Engineer: Which surface does this nanobody cover on the ATP synthase epsilon chain from Mollicutes?
Target: MSIKLKIVTPNGIFIDSKEVEIINVKTIDGDMGILKNMAPFTTALKISQLNFRTNTKTTYLHINGGIMEVTQQECKIITEGLNLVDQHGNILSTPDKFE
Starting nanobody: QVQLVESGGGPVEAGGSLRLSCAASGRTYDNIAMAWFRQAPGKEREFLSVLWWRSGRASIADSVKGRFTMSRDPAKITVYLQMNGLKPEDTAVYYCAAADASGLLFPGDDDEYDDWGQGTQVTVSS

This is the structural model for those sequences.
Amino acid sequence: MSIKLKIVTPNGIFIDSKEVEIINVKTIDGDMGILKNMAPFTTALKISQLNFRTNTKTTYLHINGGIMEVTQQECKIITEGLNLVDQHGNILSTPDKFE
Amino acid sequence: QVQLVESGGGPVEAGGSLRLSCAASGRTYDNIAMAWFRQAPGKEREFLSVLWWRSGRASIADSVKGRFTMSRDPAKITVYLQMNGLKPEDTAVYYCAAADASGLLFPGDDDEYDDWGQGTQVTVSS
């Protein structure tokens, strides 16, 4: 099962349409994993770390808050900024686009 | 530890409906995720649904989308699996499972869940 992820920052589209298995987020309504086939909703993200998983790789980001909109097949995040981090939160880079 | 008790299983005719319940008690996680799995005879355990307790949001597996719905009772730590349009292929033991939501990377993998109920049998006759 996969859901399409889009992440937008002030610098443009960081991720346009990436198929991921789950996006783990910290929201004002609690921690959750975003999966395919969820009833549509919108919520605010905390300034926090999130991760997403593609097959065998997990990617970790620190985000400066944001708004998340979820539909059954798509997760869209608009954030004021982000860093690529390791699983322990150490900053690896501050990229404009996910590669 | 979380103690999980499933109920609501039993025989049902094809096309019928059942609602399974899972009550959680004991020491619970601050962020709890609760899930339904099933296992038919001779088959591997199959993920059906997960619910993130604090938000009440749930995801359902493609194989049962449109027929099964997961929900919760906000007054107590209890989740439900509403099963409609039941088919003989849905015959299985249905399990409730729980995990800490904050570290749950693979919600469809039964190894990710620390606590399990004993299961409830659902038998769908043709």

Analyst: It covers strands and loops where hydrophobic side chains lie among charged ones. CDR2 meets target Met32, Gly33 and Leu35, the adjoining framework meets Lys36 and Asn37, and CDR3 reaches Ile22 and Arg53. Numbering is sequential along each chain. All structures and binding outcomes here are computed, not measured.

Engineer: What does p.Ser55Arg + p.Leu104Ile + p.Pro107Ala do?

Analyst: Binder Ser55 rests against target Met32, Leu104 grazes Ile22 and Asn24, and Pro107 lies on Ile22 and Leu35. Predicted affinity falls sharply. No reliable pose emerges, and the changes cannot be judged separately.

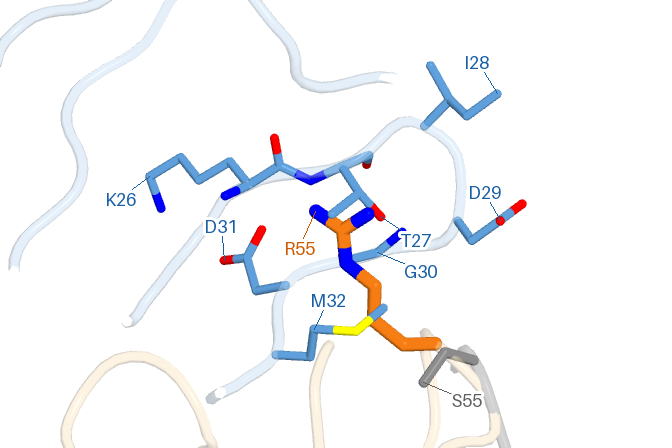
The change p.Ser55Arg overlaid on the earlier pose near target Asp29 and Met32, with the old side chain gray, the new orange and target residues blue. Each close-up shows one of several predicted models, with close polar atoms joined by dashes; some don't hold up in repeat predictions, and the text doesn't count them.

Engineer: And p.Leu105Ile?

Analyst: Leu105, in CDR3, only brushes target Ile22, Asn24, Asn51 and Arg53. This design ranks far higher and becomes the best design so far. The Ile105 backbone hydrogen-bonds to target Asn24, and binder Asp109 gains a salt bridge with Arg53. Binder Phe106 reaches Ile22, while Trp52 trades its Gly33 hydrogen bond for contact with Leu35. Branching nearer the backbone may reposition the loop.

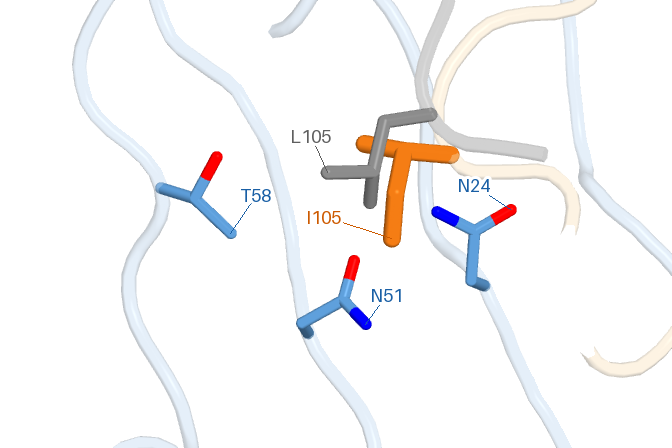
The change p.Leu105Ile beside target Asn24 and Asn51.

Engineer: With Ile105 kept, what about p.Arg54Tyr?

Analyst: Arg54, in CDR2, lies against target Asp29 and Gly30. The predicted effect is strongly negative, leaving the binder's placement uncertain. This acidic loop plausibly prefers a flexible, positive side chain to a neutral ring.

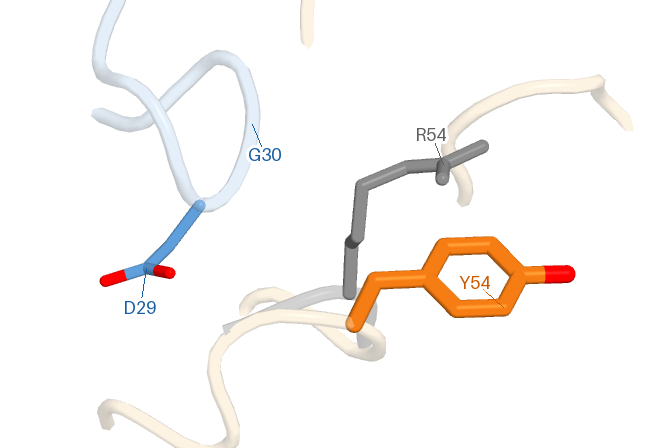
The change p.Arg54Tyr overlaid on the earlier pose near target Asp29 and Gly30.

Engineer: How does p.Arg57Glu + p.Ser102Lys + p.Phe106Tyr fare?

Analyst: Arg57 covers target Met32, Met38 and Phe41, Ser102 skims Asp31, and Phe106 meets Glu21, Ile22 and Arg53. Predicted affinity is much lower, without a dependable pose. Arginine can lie flat against aromatic and sulfur-containing side chains, so its loss is one possible cause.

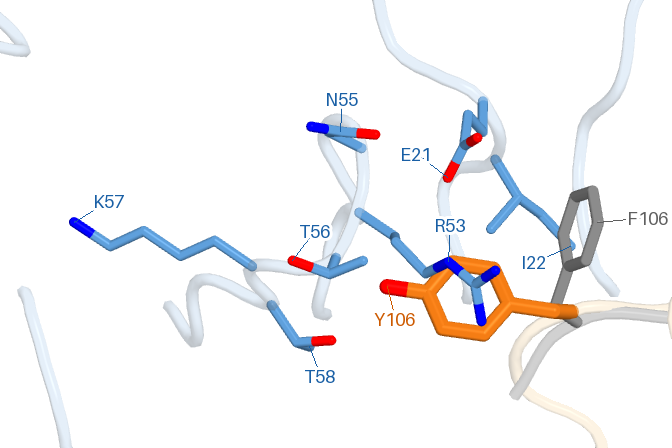
The change p.Phe106Tyr overlaid on the earlier pose near target Glu21, Ile22 and Arg53.

Engineer: What about p.Ser55Asp + p.Phe106Trp + p.Glu112Gln?

Analyst: Ser55 touches target Met32, Phe106 spans Glu21, Ile22 and Arg53, and Glu112 just reaches Arg53. The set is predicted to impair binding severely, and the complex is unresolved. Added charge at 55 or bulk at 106 could be responsible.

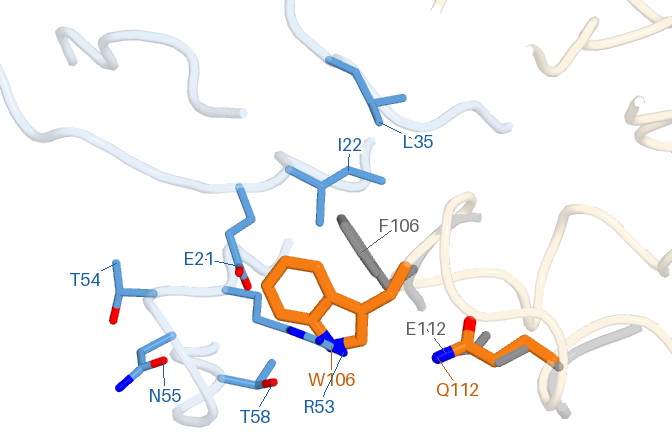
The changes p.Phe106Trp + p.Glu112Gln overlaid on the earlier pose near target Ile22 and Arg53.

Engineer: And p.Ala58Val + p.Asp109Trp + p.Glu112Asp?

Analyst: Ala58 brushes target Asn37, Met38 and Ala39. Asp109 forms the salt bridge to target Arg53, which Glu112 grazes. The design ranks far lower, with no trustworthy placement. Tryptophan cannot form that bridge, but its share of the loss is unknown.

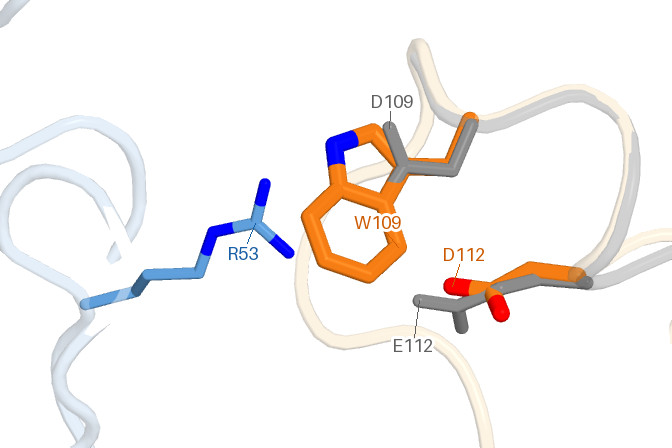
The changes p.Asp109Trp + p.Glu112Asp overlaid on the earlier pose near target Arg53.

Engineer: What happens with p.Gly108Phe?

Analyst: Gly108 has no lasting target contact. Predicted affinity is about the same, so glycine stays. The new ring meets target Met1, Glu21 and Leu35, but the Asp109 salt bridge disappears, as does binder Phe106's contact with Ile22. Gains and losses may cancel.

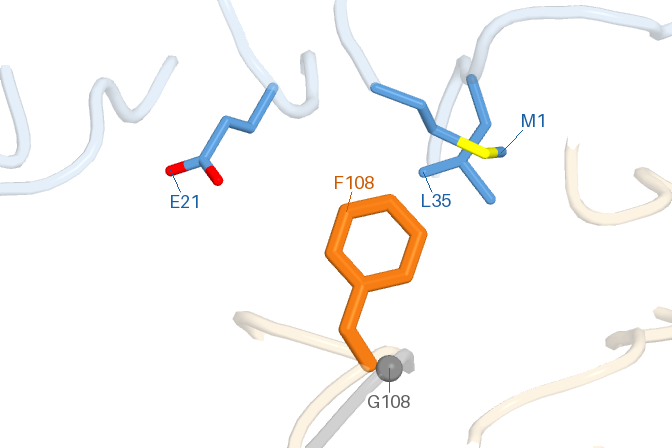
The change p.Gly108Phe beside target Met1, Glu21 and Leu35.

Engineer: And p.Leu104Asp + p.Ile105Tyr + p.Asp109Glu?

Analyst: Leu104 skims target Asn24, Ile105 bonds to it through the backbone, and Asp109 pairs with Arg53. The predicted effect is roughly neutral, and nothing is kept. Asp104 hydrogen-bonds to target Tyr60, while Tyr105 and Glu109 preserve their predecessors' bonds, which may explain the tolerance.

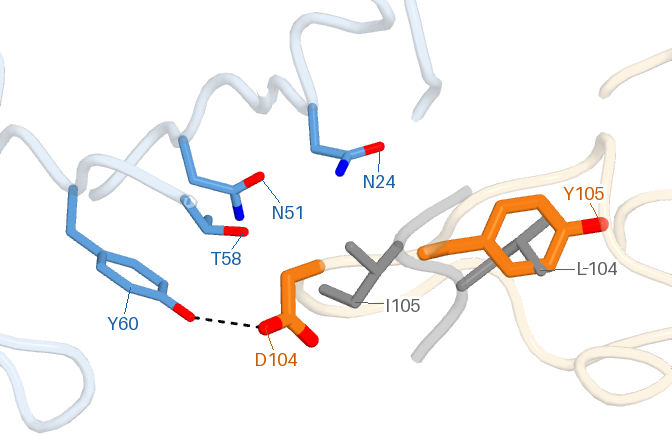
The changes p.Ile105Tyr + p.Leu104Asp beside target Asn24 and Tyr60.

Engineer: What does p.Phe106Asp do?

Analyst: Phe106 lies across target Glu21, Ile22 and Arg53. Predicted affinity falls. Asp106 forms a salt bridge with Arg53 but leaves Glu21 and Ile22, and binder Ile105 loses its bond to Asn24. An exposed charge pair apparently cannot replace the ring's broader coverage.

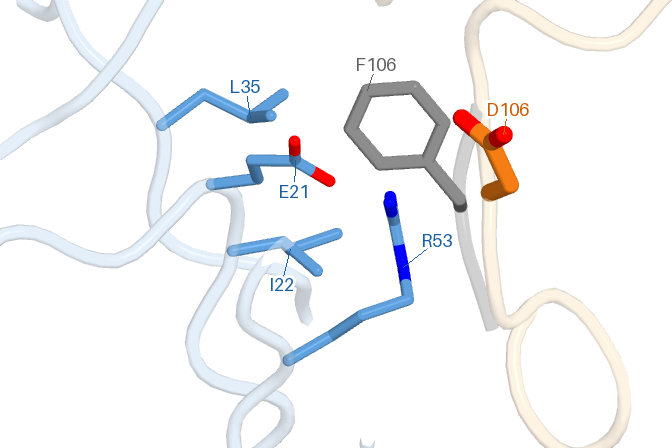
The change p.Phe106Asp beside target Glu21, Ile22 and Arg53.

Engineer: How about p.Ser55Glu?

Analyst: Ser55 sits against target Met32. This change alone is predicted to impair binding greatly, leaving no clear pose. Target Asp29 and Asp31 might repel glutamate, but a design with arginine here also ranks far lower, so limited room may matter too.

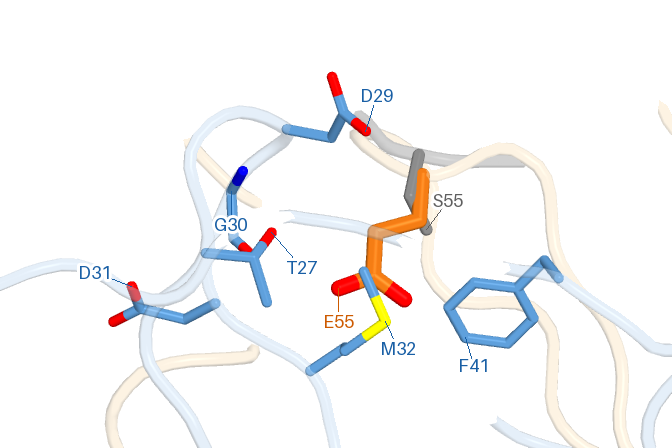
The change p.Ser55Glu overlaid on the earlier pose near target Asp29, Asp31 and Met32.

Engineer: And p.Arg54Asn + p.Ser55Arg + p.Ser102Arg?

Analyst: Arg54 contacts target Asp29 and Gly30, Ser55 meets Met32, and Ser102 grazes Asp31. Predicted affinity drops steeply, and the placement is unreliable. Extra positive charge does not automatically suit this acidic loop, and the set disturbs two positions already seen to be sensitive.

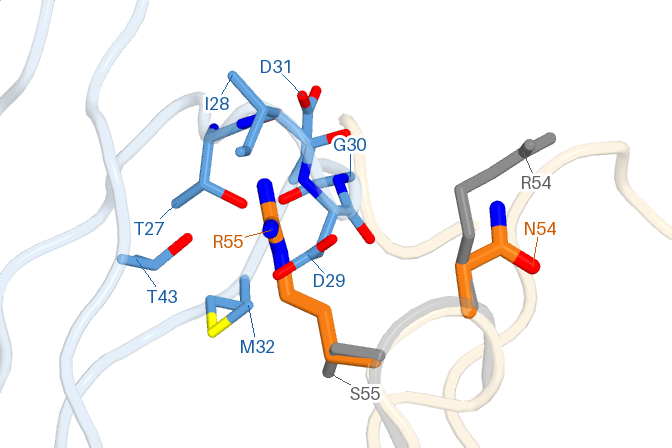
The changes p.Ser55Arg + p.Arg54Asn overlaid on the earlier pose near target Asp29, Gly30 and Met32.

Engineer: What about p.Ser59Asn + p.Leu104Ser + p.Phe106Ile?

Analyst: Ser59 touches target Leu35 and hydrogen-bonds to the Lys36 backbone. Leu104 brushes Asn24, and Phe106 covers Glu21, Ile22 and Arg53. The design ranks much lower, with no settled complex. Altering serine's short bond or removing the ring could each contribute.

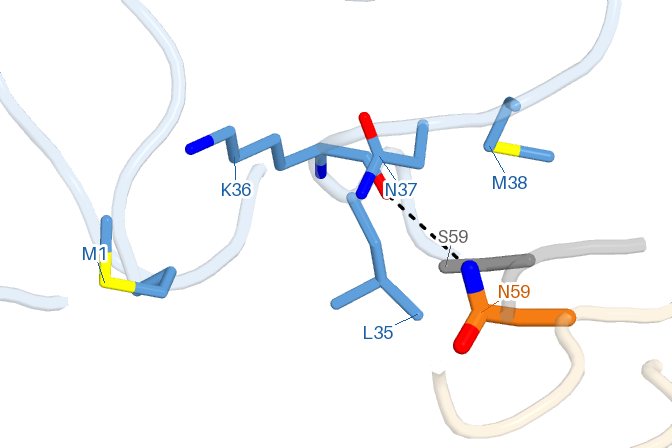
The change p.Ser59Asn beside target Leu35, Lys36 and Asn37.

Engineer: And p.Asn31Leu + p.Arg57Lys + p.Leu104Val?

Analyst: Binder Asn31, in CDR1, hydrogen-bonds to the backbone of target Asp31. Arg57 lies over Met32, Met38 and Phe41, and Leu104 skims Asn24. The predicted effect is heavily negative, and the pose is uncertain. Leucine's side chain cannot hydrogen-bond and lysine lacks arginine's flat end, so either might matter.

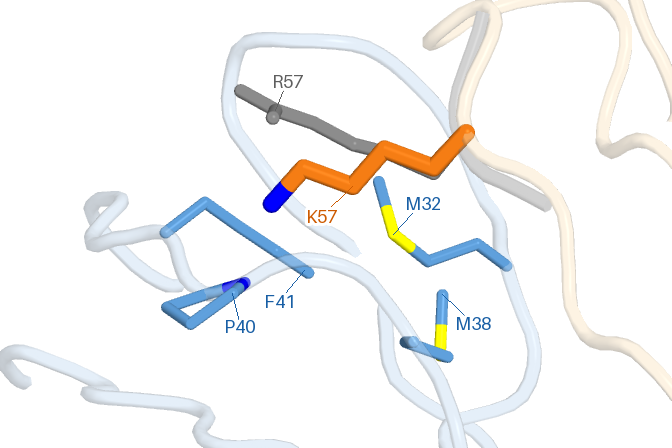
The change p.Arg57Lys overlaid on the earlier pose near target Met32, Met38 and Phe41.

Engineer: How does p.Asn31Asp + p.Leu104Phe + p.Phe106Tyr fare?

Analyst: Asn31 bonds to the target Asp31 backbone, Leu104 hardly reaches Asn24, and Phe106 meets Glu21, Ile22 and Arg53. Predicted affinity rises, making this the best design so far. Phe104 spreads over target Asn24, Val25 and Lys26, and Tyr106 holds Ile22 and Arg53. Binder Asp31 keeps the backbone bond despite the like charge nearby. Binder Ser55 gains a backbone bond with Asp29 and Trp52 regains its bond to Gly33, though Ile105 loses its own to Asn24. Wider coverage at 104 may help, but no change is isolated.

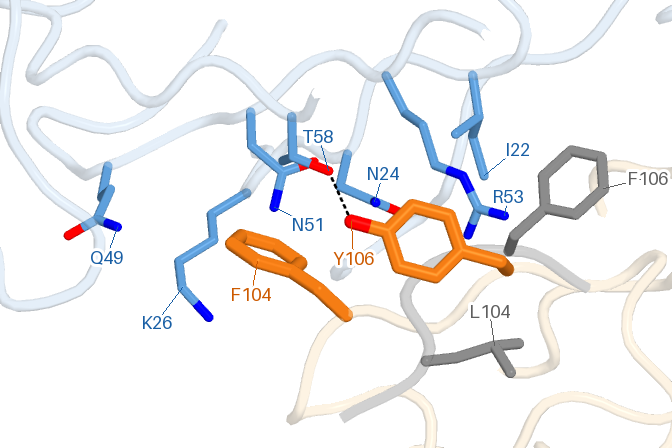
The changes p.Phe106Tyr + p.Leu104Phe beside target Ile22, Asn24, Lys26 and Arg53.

Engineer: From there, what about p.Ser102Arg + p.Phe104Leu + p.Ile105Tyr?

Analyst: Ser102 grazes target Lys26 and Asp31, Phe104 covers Asn24, Val25 and Lys26, and Ile105 brushes Ile22 and Asn24. Predicted affinity is lower, so the set is dropped. Arg102 reaches target Asp31 and Tyr105 meets Asn24, but Leu104 only skims Asn24, and binder Tyr106 leaves Ile22. This fits a useful ring at 104 without proving it.

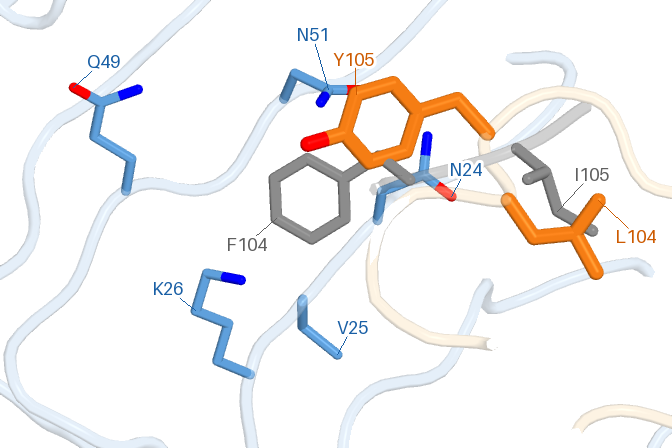
The changes p.Phe104Leu + p.Ile105Tyr beside target Asn24, Val25 and Lys26.

Engineer: And p.Gly108Phe + p.Asp109Glu + p.Tyr113Trp?

Analyst: Gly108 and Tyr113 have no persistent target contact, while Asp109 pairs with Arg53. The set is predicted to improve binding and is kept. Phe108 lies on target Leu35, while neither Glu109 nor Trp113 holds a steady contact. Binder Tyr106 gains a hydrogen bond to Glu21, and Phe104 trades Val25 for Gln49. CDR3 may sit better overall, but p.Gly108Phe alone was neutral earlier, so it cannot simply take the credit.

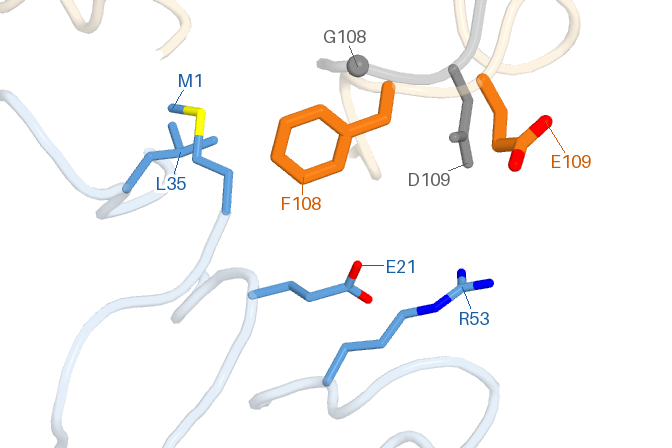
The changes p.Gly108Phe + p.Asp109Glu beside target Leu35 and Arg53.

Engineer: Which design is best overall?

Analyst: That one, which ranks far higher than the start and has a confidently predicted interface. It carries p.Asn31Asp + p.Leu104Phe + p.Leu105Ile + p.Phe106Tyr + p.Gly108Phe + p.Asp109Glu + p.Tyr113Trp.
Final nanobody: QVQLVESGGGPVEAGGSLRLSCAASGRTYDDIAMAWFRQAPGKEREFLSVLWWRSGRASIADSVKGRFTMSRDPAKITVYLQMNGLKPEDTAVYYCAAADASGFIYPFEDDEWDDWGQGTQVTVSS

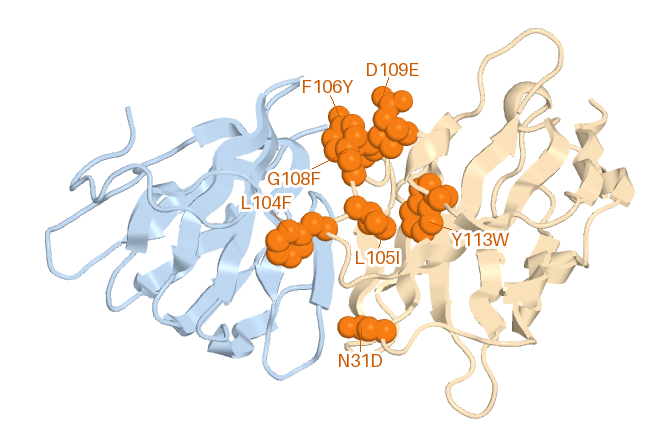
The whole final complex, with the target pale blue, the binder pale orange and side chains differing from the start as orange spheres.

Engineer: What does this target want from a binder?

Analyst: The predictions favor keeping CDR2 intact: Trp52 over target Met32, Gly33 and Leu35, Arg54 by the acidic loop, small serines at 55 and 59, and Arg57 over Met32, Met38 and Phe41. Framework Ile60, Asp62 and Lys65 supply polar bonds around target Lys36 and Asn37, though they go untested. In CDR3 the predictions favor isoleucine over leucine at 105, the only isolated gain, and a ring at 106 against target Ile22 and Arg53. Less certainly, they favor phenylalanine at 104 and 108, with Pro107 retained. They disfavor long or charged side chains at 55, tyrosine at 54, and trading the ring at 106 for a salt bridge.